# Mutating an antibody Fv against the toxin CcdB

The surface this antibody covers on CcdB, a toxin from Acetobacteraceae, runs from a polar, arginine-rich loop across a short helix to a largely hydrophobic patch of strands and loops.

Target sequence: MQHDLFANPSRRSRPLYPLIVALQANIVGGESEMIAPLTPVTPGTPITRLLPIVEHGGGRYAVMFPLMTNLSARLLRHPVGSIAHYRDDLTRALDWLFFGI

Starting Fv: VH: EVQLVESGGGLVQPGGSLRLSCVASGFTVGSNNMNWVRQAPGKGLEWLSYIDKDLGDKYYADSVKGRFTISRDNAKNSMYLQMNSLRAEDTAVYYCVRRDDNLFSVSENDQNESWGQGTLVTVSS VL: DIVMTQSPLSLPVTPGEPASISCRSSQSVIYLAYNLLDWYLQKPGQSPQLLIYLAILHASGVPDRFSGSGSGTDFTLKISRVEAEDVGVYYCMQGRSGNTFGQGTRLEIK

The predicted pose of the binder on its target:
């Protein structure tokens, strides 16, 4: 589901990226989903449109668009929230990443 | 089980050439970043070269650039280091290294990096 | 090119006591808010093994007594309680511009 948050299924990177967000439009479907990881904001976190800041569960996170990847859709079963209300920020990050605008 | 076996080391005279091989099992060479690292006797580590899994881009340390060439043969699941114009300071144990940089792997075999046992190259008159 | 400097170069430690190894880079190793800084251990007679990557993440099978910290140019590897099997040479390595090792820190018991 687009803009749903999930716990990162990878134990390898979960300490850095506790959450991931699904980015594909729901109509696309398929066996894989495009995702971006989320990391807690720290004083060293760059301020850039590629890293939109969102709030979830009382914490602040940067959405790491340059680290977009795909995962098996079967791993995305239990959403823990949604950042759909940040759609404009998420769209601007994608426009910047792909089109430089 | 992941294994990396280096071969082709030995004694060679200065100015000579040698070709190292790394045969992999338990993973696909073409799907991993593959690397050569060396360690001179009693000395530290030097990362010499790598070949990127995606575009096959190659990196060489300044100490070996122009003299060493990394290559791979995906059909034989092998990686090679061609060493030309060898010098005494190239005397070292040479390690083949596999690196998996997928931060979102969910594999039960969650190894980030695998090293071979090394092969000794001695460059001496 | 990025130069990596480790301190100390030799570290004798009593078993059960903590140990700390410093690594400094000549330039920032930050990429996308995270540090391209890895730690390796080479035990006597063995190939090097990855301990910590991205400054803080444990490689597979690495005990919790090892921890990495730091950011930008200053990094630390800590061992909360040194054990006999921790003996060897520890290397930091940056991956931001090529791959460059520090000089190594030899950890010894007593």
């Amino acid at each position: 589901m687009q803009h749903d948050l999930f716990a990162n299924p990878s134990r390898r990177s979960r300490p850095l990226y506790p959450l991931i967000v699904a980015l594909q439009a729901n109509i696309v479907g398929g066996e894989s989903e495009m995702i971006a990881p989320l990391t807690p904001v720290t004083p060293g976190t760059p301020i850039t449109r590629l890293l939109p800041i969102v709030e979830h569960g009382g914490g602040r996170y940067a959405v790491m668009f340059p680290l977009m990847t795909n995962l098996s859709a079967r791993l995305l079963r239990h959403p823990v929230g949604s950042i759909a209300h940040y759609r404009d920020d998420l769209t601007r990050a994608l426009d910047w990443l792909f089109f430089g605008i | 089980e992941v294994q990396l076996v280096e071969s082709g080391g030995g004694l060679v005279q200065p100015g000579g050439s040698l070709r190292l091989s790394c045969v992999a099992s338990g993973f696909t060479v073409g799907s991993n970043n593959m690397n050569w690292v060396r360690q001179a006797p009693g000395k530290g580590l030097e990362w010499l070269s790598y070949i990127d899994k995606d575009l096959g881009d190659k990196y060489y340390a300044d100490s070996v650039k122009g003299r060493f060439t990394i290559s791979r043969d995906n059909a034989k699941n092998s990686m090679y280091l061609q060493m030309n114009s060898l010098r005494a300071e190239d005397t070292a144990v040479y390690y083949c290294v596999r690196r998996d940089d997928n931060l979102f792997s969910v594999s039960e075999n969650d190894q980030n990096e695998s090293w071979g046992q090394g092969t000794l190259v001695t460059v001496s008159s | 090119d990025i130069v990596m400097t480790q301190s100390p170069l030799s570290l004798p430690v009593t078993p059960g006591e903590p140990a700390s190894i410093s690594c400094r880079s000549s330039q920032s190793v930050i990429y996308l808010a995270y540090n391209l800084l890895d730690w390796y251990l080479q035990k006597p007679g063995q190939s090097p093994q990855l301990l910590i990557y991205l400054a803080i993440l444990h490689a597979s099978g690495v005990p919790d007594r090892f921890s990495g910290s730091g950011s930008g140019t200053d990094f630390t590897l800590k061992i909360s309680r040194v054990e006999a099997e921790d003996v060897g040479v520890y290397y930091c390595m940056q991956g931001r511009s090529g791959n460059t090792f520090g000089q190594g820190t030899r950890l010894e018991i007593k």

Numbering is sequential along each chain and follows no antibody convention. All structures and binding effects here are predictions, and none has been measured.

Initially, CDR-H3 lies along the target loop around Arg12 and reaches across to Tyr17 and Pro37, while the light chain gathers around target Leu16. Each variant is made from, and compared with, the best design so far, called the reference.

## Heavy-chain L103P

Leu103, in CDR-H3, makes backbone hydrogen bonds to target Ser10 and Ser13. With L103P, the binder is expected to bind far less tightly, so leucine stays. The variant cannot be placed reliably on the target. Proline lacks an amide hydrogen and restricts the backbone, which probably disturbs this stretch of the loop.

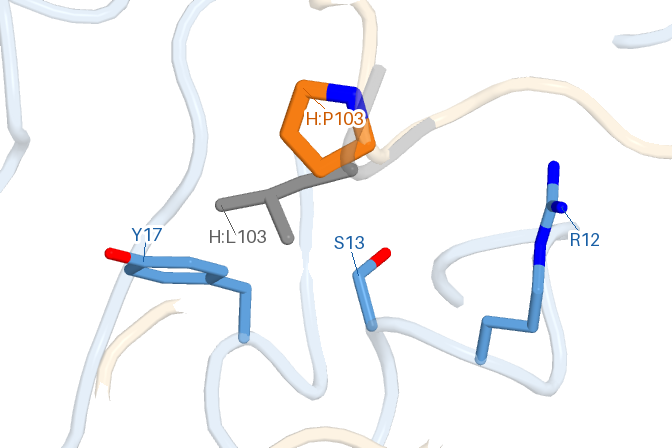
Heavy-chain L103P, with the old side chain gray, the new one orange, and target Arg12, Ser13 and Tyr17 blue. The close-ups each come from a single predicted structure, whose polar contacts are dashed; the description keeps to bonds found in a majority of the models.

## Heavy-chain D100G

Asp100, also in CDR-H3, rests against target Arg12, making a salt bridge and a backbone hydrogen bond. Set against the reference, D100G has inferior predicted binding and is dropped. Its pose is uncertain, but glycine removes a charge complementary to the arginine and may loosen the loop.

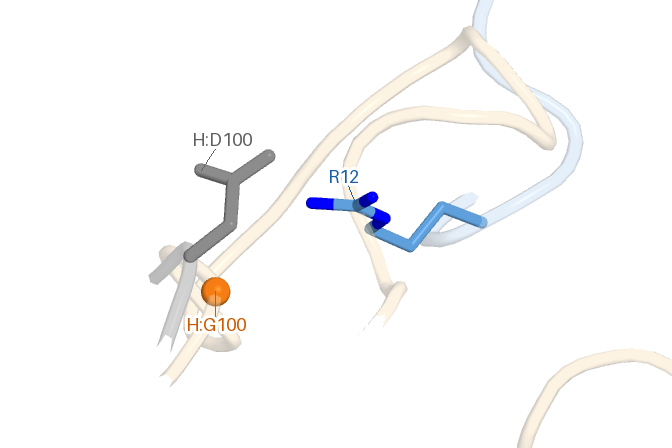
Heavy-chain D100G, laid onto the earlier pose, beside target Arg12.

## Light-chain Y34F

Tyr34, in CDR-L1, lies against target Leu16 and Tyr17. Carrying Y34F, the binder is predicted to be greatly impaired, and the reference stands. No dependable pose emerges, and the contacts do not explain why removing a hydroxyl costs so much.

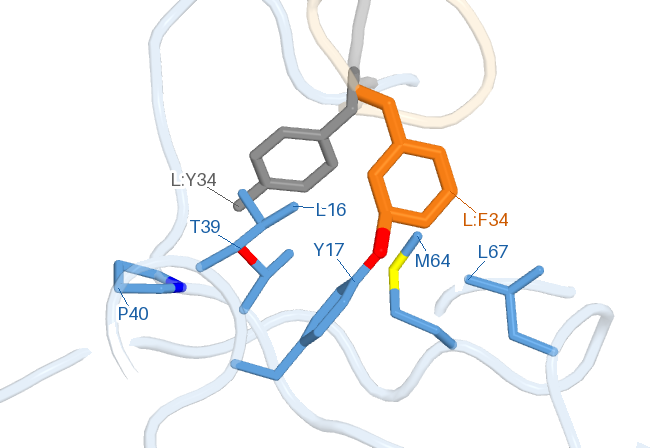
Light-chain Y34F among target Leu16, Tyr17, Met64 and Leu67.

## Heavy-chain S105P/V106L

In CDR-H3, Ser105 makes a backbone hydrogen bond to target Ser10, and Val106 touches target Pro9, Ser10 and Leu75. Once S105P/V106L is introduced, the binder is modelled to bind more tightly, and this becomes the reference.

Pro105 sits against target Ser13 with a backbone hydrogen bond, and Leu106 reaches target Leu71. Heavy-chain Leu103 gains a backbone hydrogen bond to target Tyr17 and contact with Leu67, while heavy-chain Phe104 adds target Ile35. Heavy-chain Asp100 and Asn102 give up their bonds to target Arg12. The loop seems to profit from trading polar contacts for hydrophobic burial, though neither mutation can be credited alone.

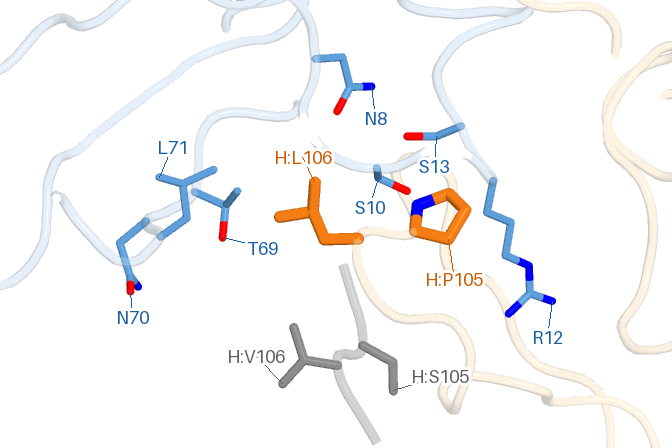
Heavy-chain S105P/V106L near target Ser10, Ser13 and Leu71, with the old binder laid onto the new pose.

## Heavy-chain F104K/light-chain Y34W

Heavy-chain Phe104 is surrounded by target Tyr17, Ile35, Pro37, Leu67 and Thr69, and light-chain Tyr34 now touches target Met64 and Leu67. What F104K/Y34W produces is essentially unaltered predicted binding, and neither mutation is kept.

The pose shifts. Lys104 only grazes target Arg12, Ser13 and Tyr17, whereas Trp34 spreads over target Leu16, Tyr17, Thr39, Met64 and Leu67. Heavy-chain Asp100 also recovers its salt bridge. These gains may offset the lost phenyl ring, but the two mutations cannot be separated.

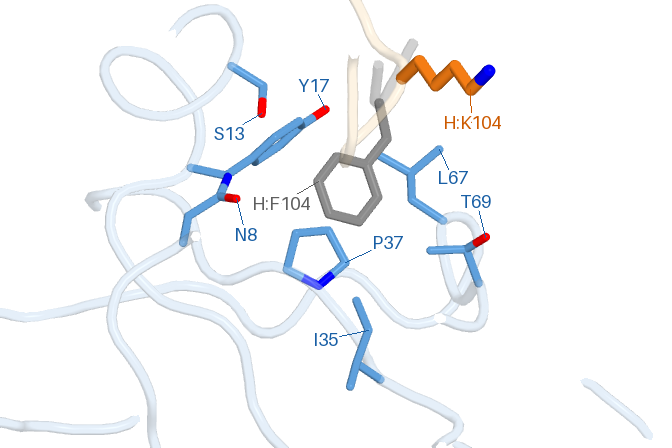
Heavy-chain F104K with target Tyr17, Ile35, Pro37, Leu67 and Thr69.

## Heavy-chain F104L

Here Phe104 alone changes, in the same hydrophobic pocket. With F104L, the binder is expected to bind far less tightly, so phenylalanine stays. Leucine keeps target Tyr17, Pro37 and Leu67 but misses Ile35 and Thr69. In this pose, hydrophobicity is apparently insufficient without the reach and flat face of the ring.

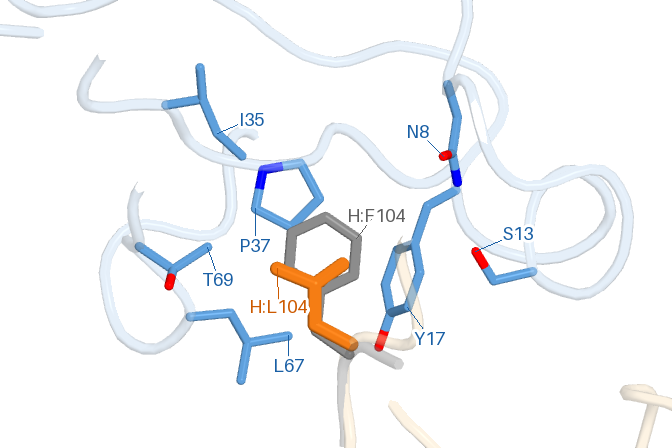
Heavy-chain F104L amid target Tyr17, Ile35, Pro37, Leu67 and Thr69.

## Heavy-chain L106P

Leu106 leans on Leu71, in a strand of the target. Compared with the reference, L106P is far inferior in computed binding and is discarded. There is no trustworthy pose to inspect, but a second proline directly after heavy-chain Pro105 may force an unsuitable turn.

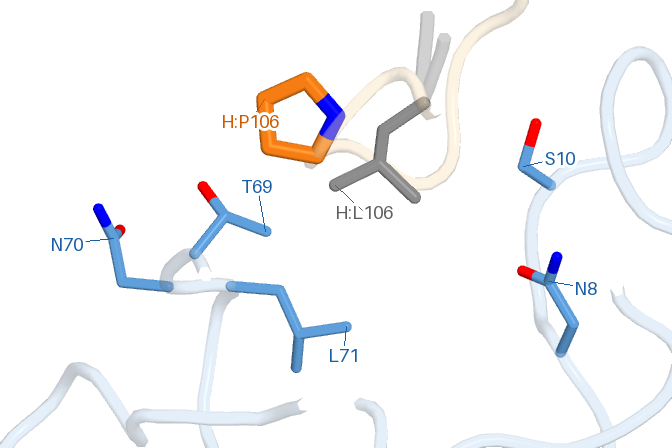
Heavy-chain L106P near target Ser10, Asn70 and Leu71.

## Heavy-chain Q111E

Gln111, late in CDR-H3, has no persistent target contact in the reference. Carrying Q111E, the binder is predicted to be about unchanged in binding, and glutamine is retained. Glu111 makes no lasting contact either. Heavy-chain Glu108 picks up hydrogen bonds to the backbone of target Arg11 and Arg12, while light-chain Ala33 loses target Met64. An extra negative charge without a partner seems to add little.

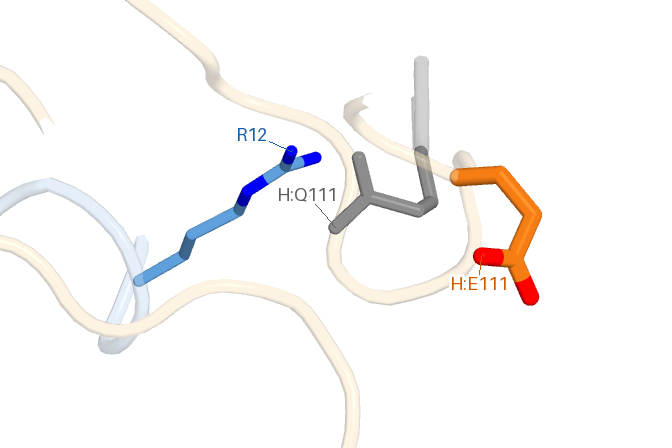
Heavy-chain Q111E and target Arg12.

## Heavy-chain L106R

This variant again replaces the leucine that touches target Leu71. Once L106R is in place, the binder is modelled to bind more loosely, so the reference holds.

Arg106 finds no stable partner. Some of the starting polar bonds to target Ser10 and Arg12 return, but heavy-chain Leu103 loses target Tyr17 and Leu67, and heavy-chain Phe104 also loses that tyrosine. A positive charge is probably ill suited to a hydrophobic spot beside a basic loop.

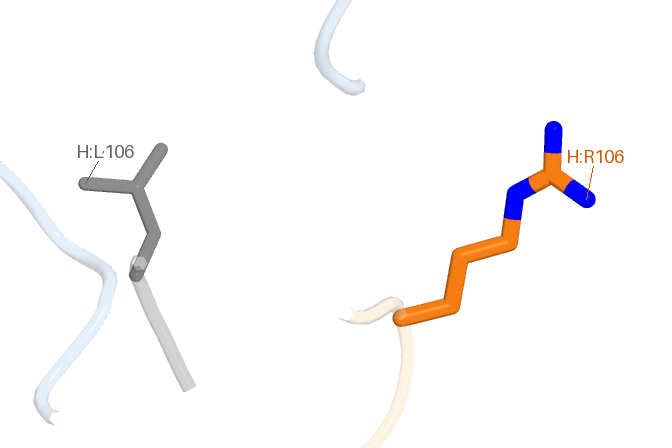
Heavy-chain L106R, with the old binder laid onto the new pose and no target residue close enough to draw.

## Heavy-chain D101L

Asp101, in CDR-H3, makes no consistent contact with the target. What D101L produces is much tighter predicted binding, and the variant becomes the reference.

Leu101 does not settle against the target either. Elsewhere, heavy-chain Asp110 forms a salt bridge with target Arg12, light-chain His58 makes a backbone hydrogen bond to the same arginine, and light-chain Asp64 pairs with target Arg11. Light-chain Leu57 loses target Pro15. The benefit is presumably indirect, perhaps through loop shape, since local contacts do not explain it.

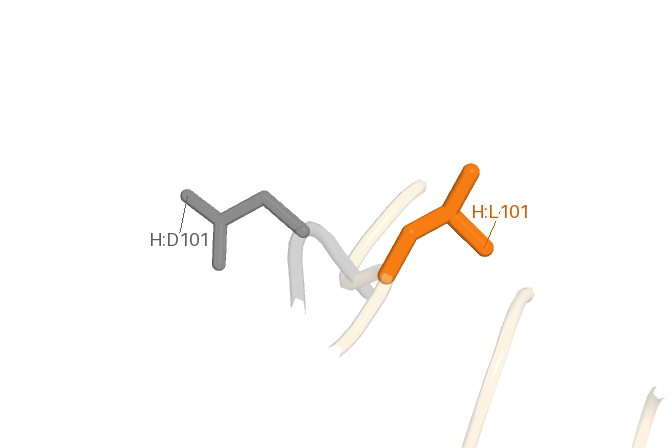
Heavy-chain D101L, with no target residue near enough to draw.

## Heavy-chain F104L/light-chain L54F

Heavy-chain Phe104 fills its pocket and now also touches target Ser13, while light-chain Leu54, in CDR-L2, meets target Leu16. With F104L/L54F, the binder is expected to bind far less tightly, and both mutations are dropped. The pose is unresolved. F104L was already costly alone and could account for the loss, leaving the effect of L54F unknown.

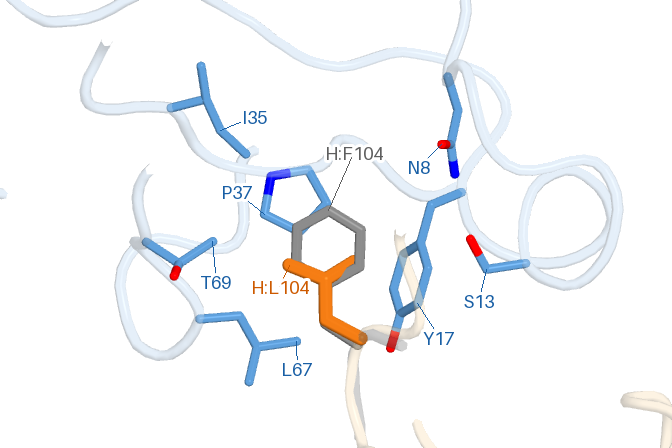
Heavy-chain F104L with target Ser13, Tyr17, Ile35 and Pro37.

## Light-chain Y34L

Tyr34 still lies against target Met64 and Leu67. Set against the reference, L34 in its place gives far superior predicted binding, and Y34L is carried forward.

Leu34 keeps target Met64 and exchanges Leu67 for Leu16 and Tyr17. Heavy-chain Leu106 regains target Leu71 and forms a backbone hydrogen bond to Ser10, which heavy-chain Pro105 releases. At target Arg12, heavy-chain Glu108 gains contact as heavy-chain Ser107 and Asp110 lose their bonds. Since phenylalanine fared badly here, albeit in the starting design, the gain more likely reflects leucine's compact, branched shape than removal of the hydroxyl.

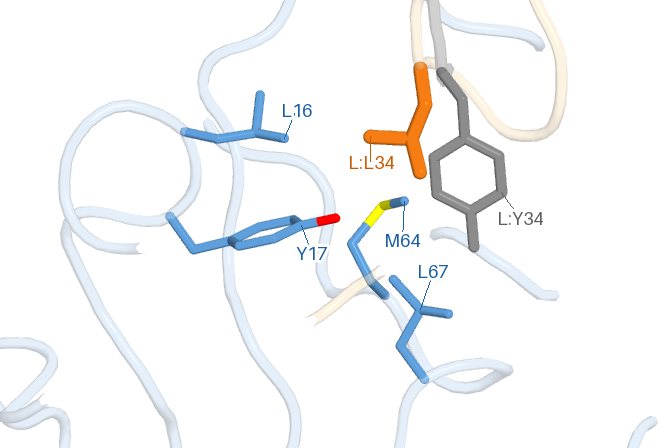
Light-chain Y34L beside target Leu16, Tyr17, Met64 and Leu67.

## Heavy-chain F104L

In this reference, Phe104 still contacts target Ser13, Tyr17, Ile35, Pro37, Leu67 and Thr69. Carrying F104L, the binder is predicted to be impaired, and phenylalanine remains. Leucine again reaches only target Tyr17, Pro37 and Leu67, and heavy-chain Leu106 loses its bond to target Ser10. Underfilling the pocket may unsettle the neighbouring backbone too.

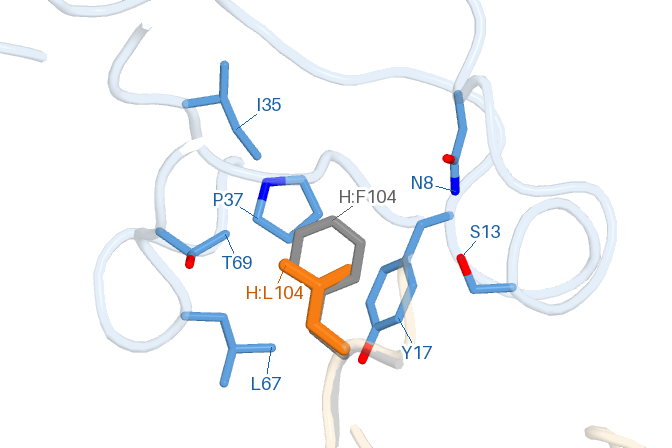
Heavy-chain F104L among target Ser13, Tyr17, Ile35, Pro37, Leu67 and Thr69.

## Heavy-chain L106Y

Leu106 now combines contact with target Leu71 and a backbone hydrogen bond to target Ser10. Once L106Y is made, the binder is modelled to bind more loosely, so leucine is kept. Tyrosine preserves both interactions and adds packing against target Pro9 and Ser10, while light-chain His58 bonds to target Arg12. The contacts do not explain the loss, though the bulkier ring may fit less comfortably.

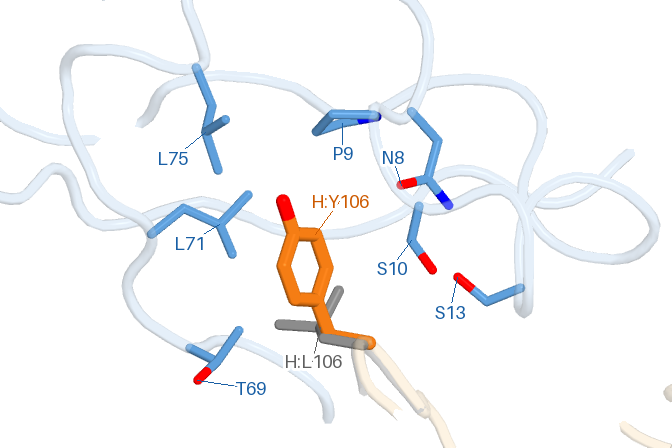
Heavy-chain L106Y near target Pro9, Ser10, Leu71 and Leu75.

## Heavy-chain L106Q

The same leucine, between target Ser10 and Leu71, becomes a polar residue of similar size. What L106Q produces is weaker predicted binding, and the reference is unchanged. Gln106 keeps the backbone hydrogen bond but loses target Leu71, suggesting that this spot prefers a nonpolar side chain.

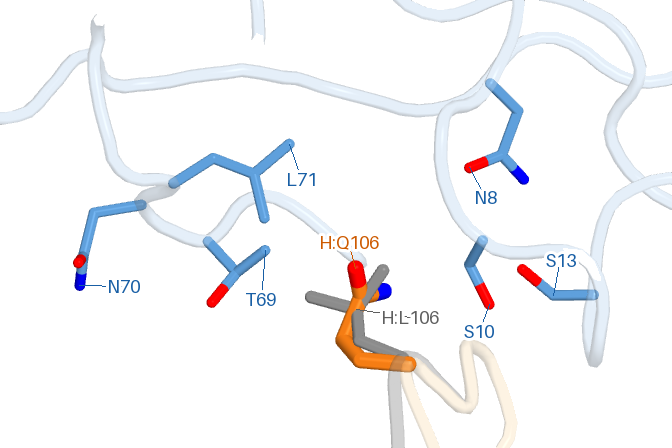
Heavy-chain L106Q near target Ser10, Asn70 and Leu71.

## What CcdB wants from a binder

The best design carries heavy-chain D101L/S105P/V106L and light-chain Y34L. It is predicted to bind far more tightly than the starting Fv, with a confidently modelled interface.

Final Fv: VH: EVQLVESGGGLVQPGGSLRLSCVASGFTVGSNNMNWVRQAPGKGLEWLSYIDKDLGDKYYADSVKGRFTISRDNAKNSMYLQMNSLRAEDTAVYYCVRRDLNLFPLSENDQNESWGQGTLVTVSS VL: DIVMTQSPLSLPVTPGEPASISCRSSQSVIYLALNLLDWYLQKPGQSPQLLIYLAILHASGVPDRFSGSGSGTDFTLKISRVEAEDVGVYYCMQGRSGNTFGQGTRLEIK

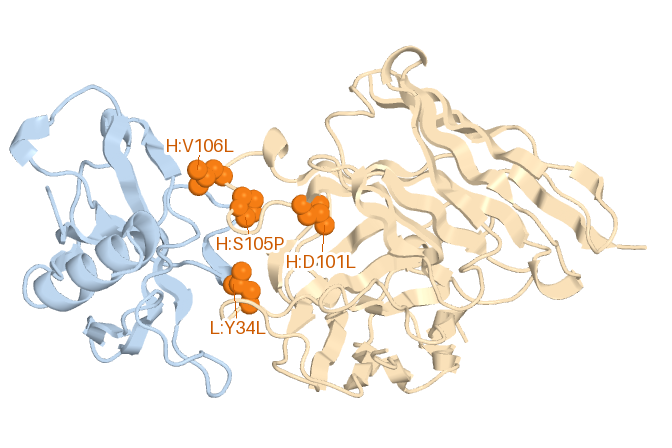
The whole final complex, with the target pale blue, the binder pale orange and the mutated side chains as orange spheres.

The predictions favor an interface carried by heavy-chain residues 103 to 106. Leu103 covers target Leu67, Phe104 fills the pocket around target Tyr17, Ile35 and Pro37, Pro105 meets target Ser13, and Leu106 reaches target Leu71. Backbone hydrogen bonds to target Ser10, Ser13 and Tyr17 fasten this segment.

On the light chain, they favor leucine at 34, joining Leu54, Ile56 and Leu57 in an aliphatic cluster around target Leu16. Target Arg12 takes acidic and polar partners, finally heavy-chain Glu108 and Gln111. Leucine is preferred to aspartate at heavy-chain 101, even without direct contact.

The predictions argue against proline at heavy-chain 103 or 106, leucine at 104, and arginine, glutamine or tyrosine at 106. Glycine at heavy-chain 100 and phenylalanine at light-chain 34 are also disfavored, at least in the starting design.